The target is a DUF4326 domain-containing protein from Phaeodactylibacter sp.

Target sequence: MPKRIHRKTRYTKLPEGAVLVTRGSRWGNPFRLVEHGGEYTREESIRLYREYIIKKIREEPERYDLSLLRGKDLACSCKLEELCHGDVLLELANGPAFA

Starting nanobody binder, numbered sequentially: QVQLQESGGGLVQAGGSLRLSCAASGRTSSIILMGWYRQAPGKERELVATIIGRHPPSYADSVRGRFTIARDNAKNTVYLQMNSLNPEDTAVYYCNALSFDRRRGRTYDYWGQGTQVTVSS

Modelled complex:
């Protein structure tokens, strides 16, 4: 089952096939957290990211192609116990709507 | 490949409730997201609510606490329960499905025809 991976540092080796979804990637979350100098709580950031990424998938389907993520572990800087935009991506790429 | 059939719109007095339904048919196993949008006269279509997999539903700020999206997986149907309606909720409500075709590596949007909701003061 695809899962989130906590990337402790930028030098951490990732498992084969894992995809980075950090801020530098196309999948990054532009809604920065207050604790990182931004405007948003974690809950607000993830809610806004959800609307944002759905819009991106619709408007730029070749760039935001979910097949690039399906079946793959997703690496981000968030701790595994924290909510993260990576959880949204996991559900979009791998989760069924009517299961 | 996906058809959406909406029902449940109508005229209601302010403070009242309505329940919209959207039944999906066709390649429903490819659907990754269901949601509701609305468009009021003279305004752009806006997101009302979405449901993705097992994630908690998401709502527009203007409807949070009053509207609830839910699904019935056995019937491939999503519902929008609208409580405490006010005239500003008057709009055509559209069901939306986003599907992911793994063979083509593409997502496709599907829309219902819309159902009118009118809230009188």
């Amino acid at each position: 089952m695809p899962k989130r991976i906590h990337r402790k540092t930028r030098y951490t080796k990732l498992p084969e096939g894992a995809v980075l979804v950090t801020r530098g990637s196309r999948w990054g979350n532009p809604f920065r957290l207050v604790e990182h100098g931004g405007e948003y709580t974690r809950e607000e950031s993830i809610r806004l990211y959800r609307e944002y990424i759905i819009k991106k998938i619709r408007e730029e389907p070749e760039r935001y192609d979910l097949s690039l993520l399906r079946g793959k572990d997703l690496a981000c800087s968030c701790k595994l116990e924290e909510l993260c935009h990576g959880d949204v991506l996991l559900e979009l790429a791998n989760g069924p709507a009517f299961a | 490949q996906v058809q959406l059939q909406e029902s449940g719109g109508g005229l209601v007095q302010a403070g009242g409730s309505l329940r919209l339904s959207c039944a999906a048919s066709g390649r429903t196993s490819s659907i990754i997201l269901m949601g509701w949008y609305r468009q009021a006269p003279g305004k752009e279509r806006e997101l009302v609510a979405t449901i993705i997999g097992r994630h908690p539903p998401s709502y527009a700020d203007s409807v949070r606490g009053r509207f609830t999206i839910a699904r019935d997986n056995a019937k491939n149907t999503v519902y929008l329960q609208m409580n405490s309606l006010n005239p500003e909720d008057t709009a055509v409500y559209y069901c939306n499905a986003l599907s992911f075709d793994r063979r083509r590596g593409r997502t496709y949007d599907y829309w219902g025809q819309g159902t009118q909701v009118t809230v009188s003061s």

All structures and changes in binding described here are computed predictions, not measurements.

## Variant 1: G53Y and T107L

The binder is altered by G53Y and T107L, and its predicted grip on the target loosens sharply. In the starting design, our first baseline, G53 in CDR2 grazes target E91 and P96, while T107 in CDR3 rests against target I57. The variant has no reliable pose, so neither edit can be singled out.

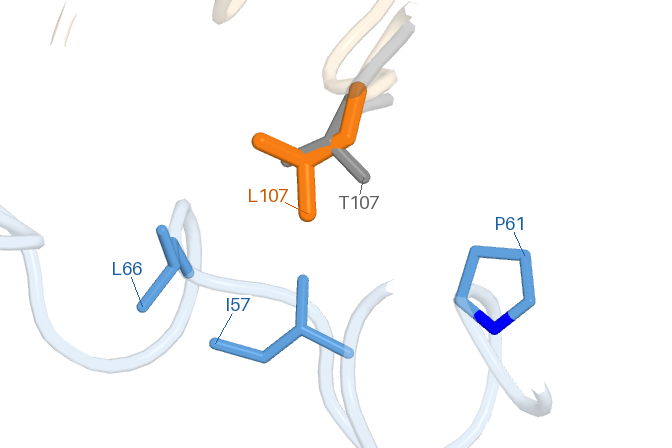
T107L near target I57, P61 and L66, with the old side chain gray, the new one orange and target residues blue. The close-ups each come from a single predicted structure, whose polar contacts are dashed; only those that persist from model to model count as bonds in the text.

## Variant 2: I52L and G53S

In the modelled complex, the I52L and G53S variant binds about as favorably as the baseline. Binder residue 52 keeps target R50 and E91 but loses L92, while S53 adds a backbone hydrogen bond to target E91. Binder H55 also gains bonds to E91, but N73 loses one to target A99. The changes may cancel, and the baseline stays.

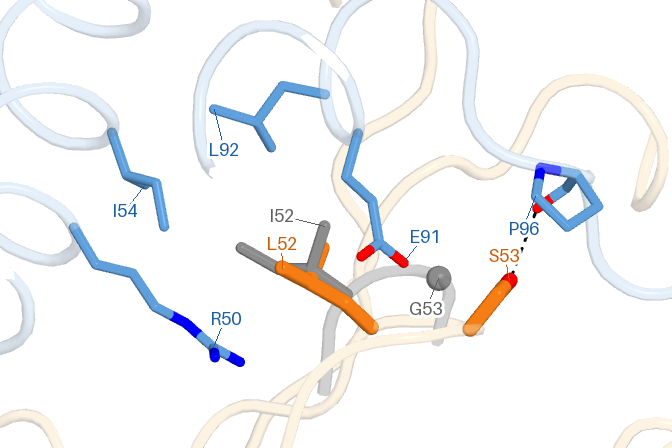
I52L and G53S with target R50, E91, L92 and P96.

## Variant 3: I32V and S58L

Together, I32V and S58L are predicted to reduce affinity. In CDR1, the smaller valine gives up a faint contact with target L66. In CDR2, leucine reaches target R47 as well as R50, which serine already touched. Binder N73 also loses its bond to target A99. Either edit could be responsible, and neither is kept.

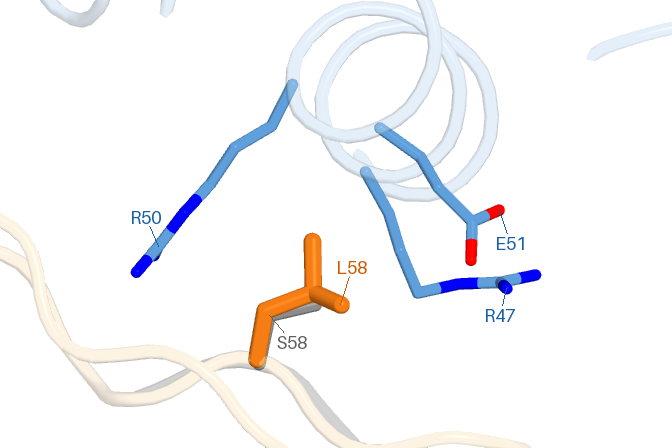
S58L beside target R47, R50 and E51.

## Variant 4: I52L

With I52L alone, the binder is expected to bind more readily, and this becomes the baseline. Leucine meets the same target residues as isoleucine, R50, E91 and L92, and binder R54 loses a backbone hydrogen bond to E91, so the contacts don't explain the gain. Branching farther from the backbone may better fit L92 and the aliphatic stems of the two charged residues. By comparison, G53S seems to have erased this benefit in variant 2.

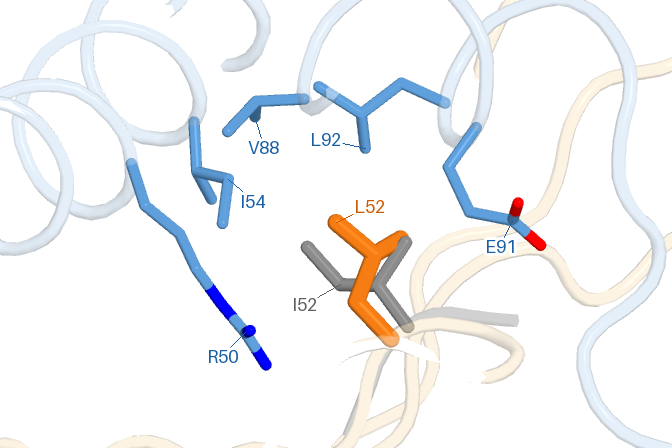
I52L among target R50, E91 and L92.

## Variant 5: T50Y

T50Y greatly loosens the predicted grip and is dropped. Binder T50, in CDR2, hydrogen-bonds to target R50, both through backbone and through side chain. With tyrosine, no dependable pose emerges, perhaps because its long ring cannot reproduce that close polar fit.

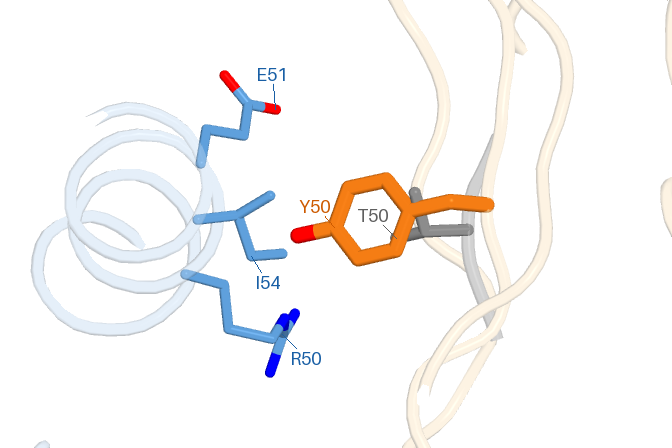
T50Y with target R50, E51 and I54.

## Variant 6: M34L and L98F

The M34L and L98F variant binds more favorably in the model and becomes the baseline. In CDR1, M34 lay against target F98, and leucine adds target A97. In CDR3, L98 only brushed target R58, whereas the binder's new F98 lies against both I57 and R58.

Binder A24 also gains contact with target F98, though some contacts go, including binder Y37's hydrogen bond to R58. Better nonpolar packing plausibly outweighs the losses, but the credit belongs to the pair.

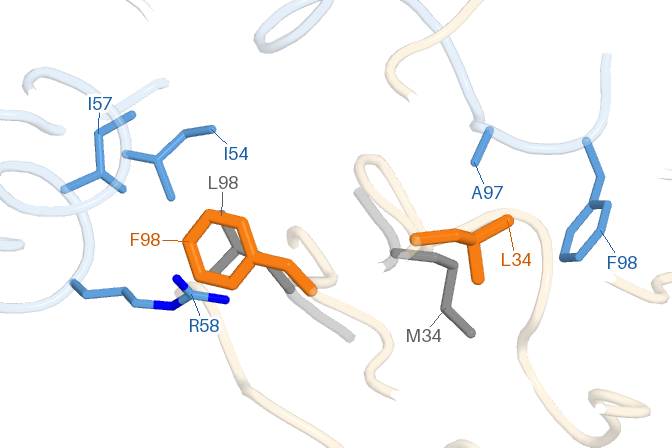
L98F and M34L with target I57, R58, A97 and F98.

## Variant 7: L52V

L52V is predicted to reduce affinity steeply, so leucine stays. Valine still touches target R50, E91 and L92, and binder D61 even gains a salt bridge to target R47. The contacts don't account for the drop, though the shorter side chain may fill the space less snugly.

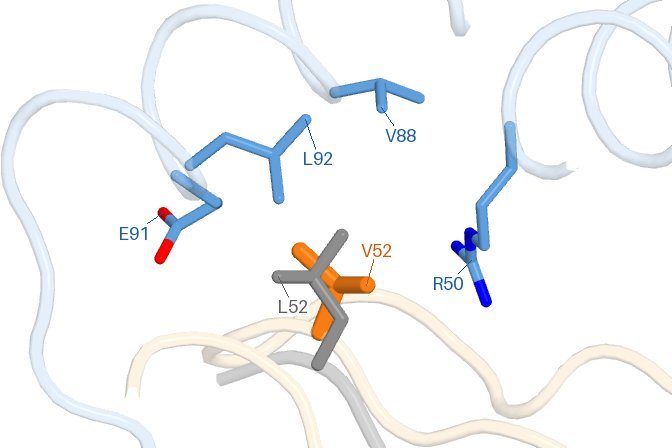
L52V among target R50, V88, E91 and L92.

## Variant 8: T50W and G53A

Carrying T50W and G53A, the binder is expected to bind far less readily, and both edits are discarded. Tryptophan lies across target R50, E51 and I54 but forfeits threonine's hydrogen bonds to R50. Alanine adds a backbone hydrogen bond to target E91 and packs against target A97, which binder I31 no longer does. Alongside T50Y, this hints that large rings suit position 50 poorly, although G53A may share the blame.

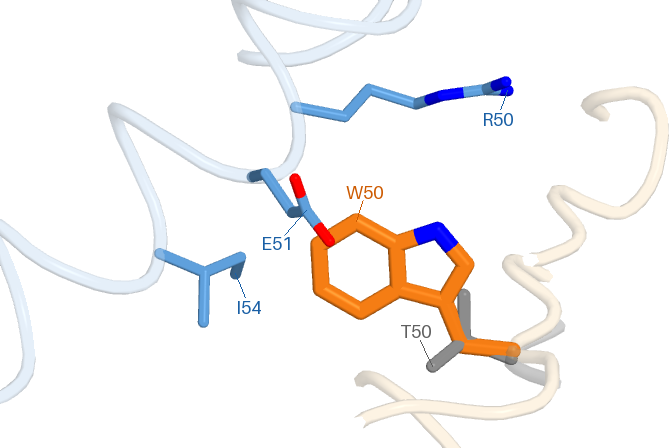
T50W beside target R50, E51 and I54.

## Variant 9: L34T and G53A

After L34T and G53A, the predicted grip is much looser, and the baseline stands. The smaller, polar threonine keeps target F98 but loses A97. Alanine again forms a backbone hydrogen bond with target E91, as does binder R54. Meanwhile, binder I31 loses its packing against target A97, L52 loses target L92, and H55 loses its bond to target D87. Extra bonds to E91 appear to be poor compensation.

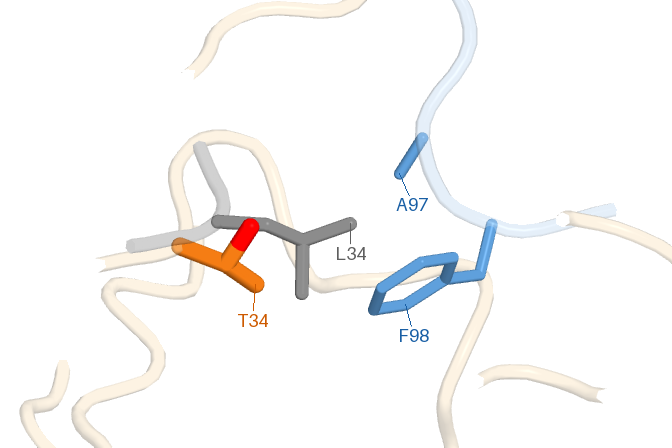
L34T with target A97 and F98.

## Variant 10: D109S

The D109S variant binds far less favorably in the model and is set aside. Binder D109, in CDR3, sits against target R58 and forms a salt bridge with it. Serine offers only a hydrogen bond, suggesting that the negative charge matters here.

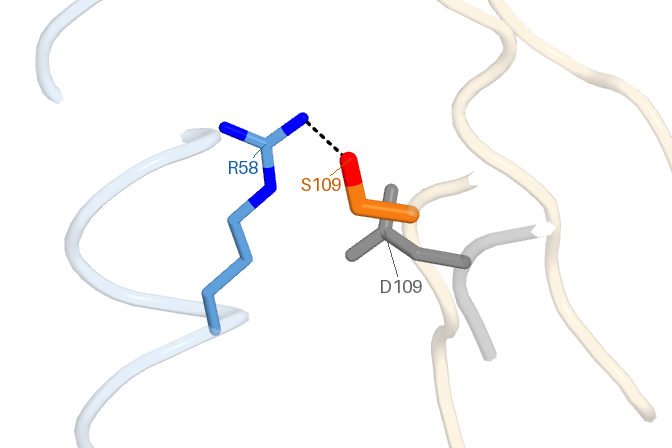
D109S beside target R58.

## Variant 11: D109E

D109E is predicted to cut affinity sharply, so aspartate remains. Glutamate keeps both the packing and the salt bridge with target R58, leaving the loss unexplained by contacts. Charge alone seems insufficient, and the extra methylene may impose a less comfortable geometry.

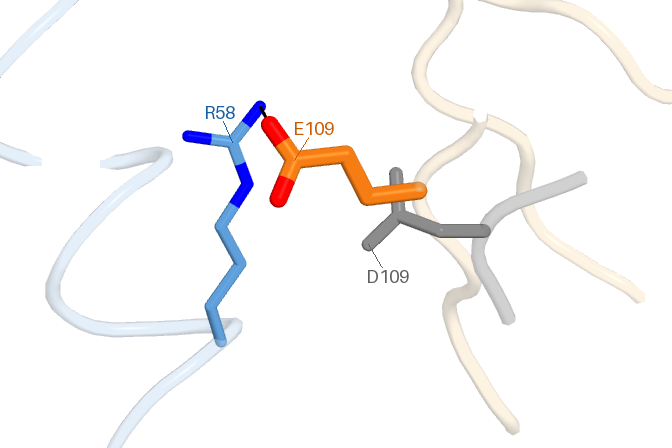
D109E beside target R58.

## Variant 12: L52F and R102I

With L52F and R102I, the binder is expected to bind less readily. Phenylalanine keeps leucine's partners and adds target V88. In CDR3, isoleucine preserves contact with target R70 while removing a positive charge next to it. Both changes sound helpful, so the contacts offer no explanation, and neither edit is carried forward.

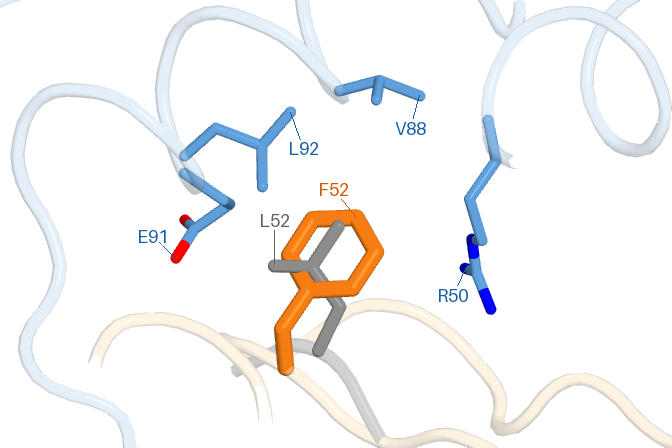
L52F among target R50, V88, E91 and L92.

## Variant 13: T28Y and L52Y

T28Y and L52Y leave the predicted grip about as it was. Binder residue 28 goes from grazing target F98 to bonding with it backbone to backbone. Y52 keeps leucine's partners, adds target I54 and hydrogen-bonds to target E91. However, the pose shifts, and binder I31 loses its backbone bond and packing with target A97. This looks like an even trade, and the baseline is unchanged.

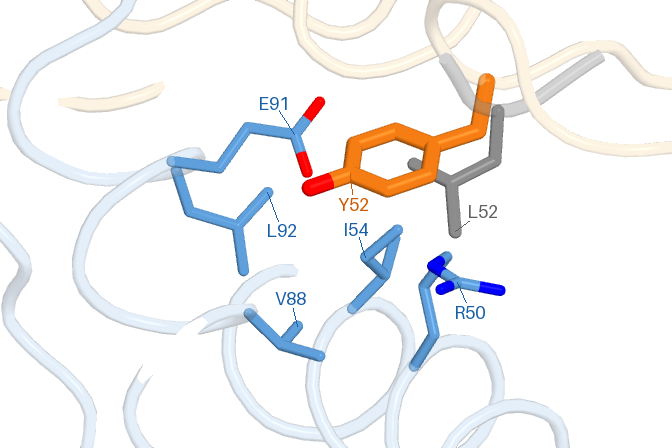
L52Y with target R50, I54, E91 and L92, the old binder laid onto the new pose.

## Variant 14: F98Y

The binder's F98Y variant binds less favorably in the model, so phenylalanine stays. Tyrosine keeps target R58 but loses I57, as does binder T107. The added hydroxyl may pull the ring away from that nonpolar side chain.

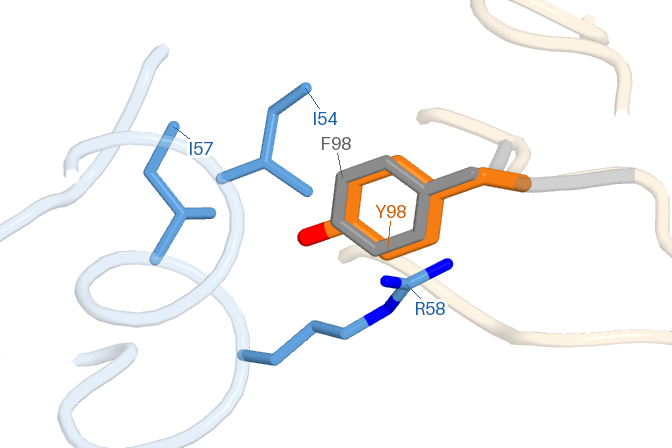
Binder F98Y with target I54, I57 and R58.

## Variant 15: I51A and R54N

I51A and R54N are predicted to enhance affinity, and both join the baseline. Binder residue 51 only skims target R50 before and after, while residue 54 goes from brushing target E91 to having no stable partner. Elsewhere, binder S58 gains a hydrogen bond to target E51 and F100 settles against target R70, though T107 leaves target I57. The benefit is probably indirect and cannot be assigned to either edit.

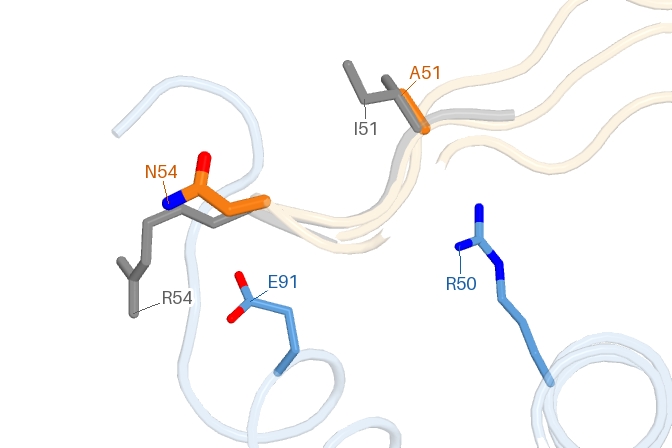
I51A and R54N near target R50 and E91.

## Variant 16: D109N

With D109N, the binder is expected to bind far less readily, and the edit is dropped. Asparagine is close to aspartate in size but neutral, and the salt bridge to target R58 becomes a hydrogen bond. Taken with serine and glutamate, this suggests that both charge and length matter.

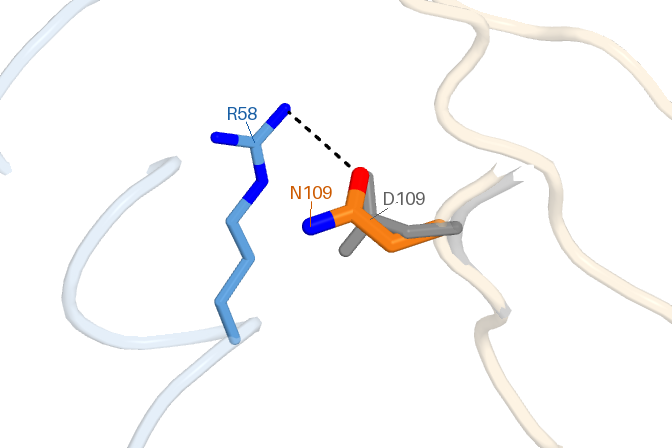
D109N beside target R58.

## What the predictions favor

The best design is variant 15, which carries M34L, I51A, I52L, R54N and L98F and is predicted to bind far better than the start.

Final sequence: QVQLQESGGGLVQAGGSLRLSCAASGRTSSIILLGWYRQAPGKERELVATALGNHPPSYADSVRGRFTIARDNAKNTVYLQMNSLNPEDTAVYYCNAFSFDRRRGRTYDYWGQGTQVTVSS

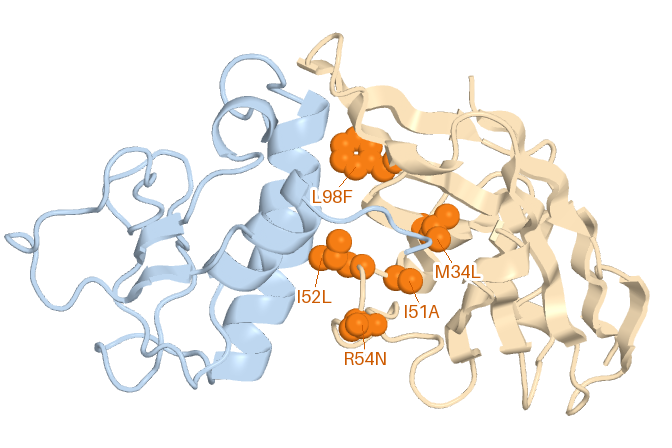
The whole final complex, with the target pale blue, the binder pale orange and side chains that differ from the start as orange spheres.

Around target I57 and R58, the predictions favor a short acid, aspartate, at binder position 109 and a nonpolar ring, phenylalanine, at 98. Near target R50, E91 and L92, they favor a small hydrogen-bonding threonine at binder 50 and leucine at 52, where isoleucine and especially valine do worse.

In the model, the target's A97 and F98 are held by nonpolar binder residues I31 and L34, with a backbone hydrogen bond from I31. Binder H55 meets target D87, V88 and E91, and binder F100 meets target L66, S67 and R70, although I31, H55 and F100 are untested by edits.

The predictions argue against neutralizing or lengthening binder D109, adding a hydroxyl to binder F98, or putting a bulky ring at 50. Glycine looks safest at binder 53, though its replacements all come paired with other edits. Added contacts alone, particularly hydrogen bonds to target E91, are no dependable sign of better predicted binding.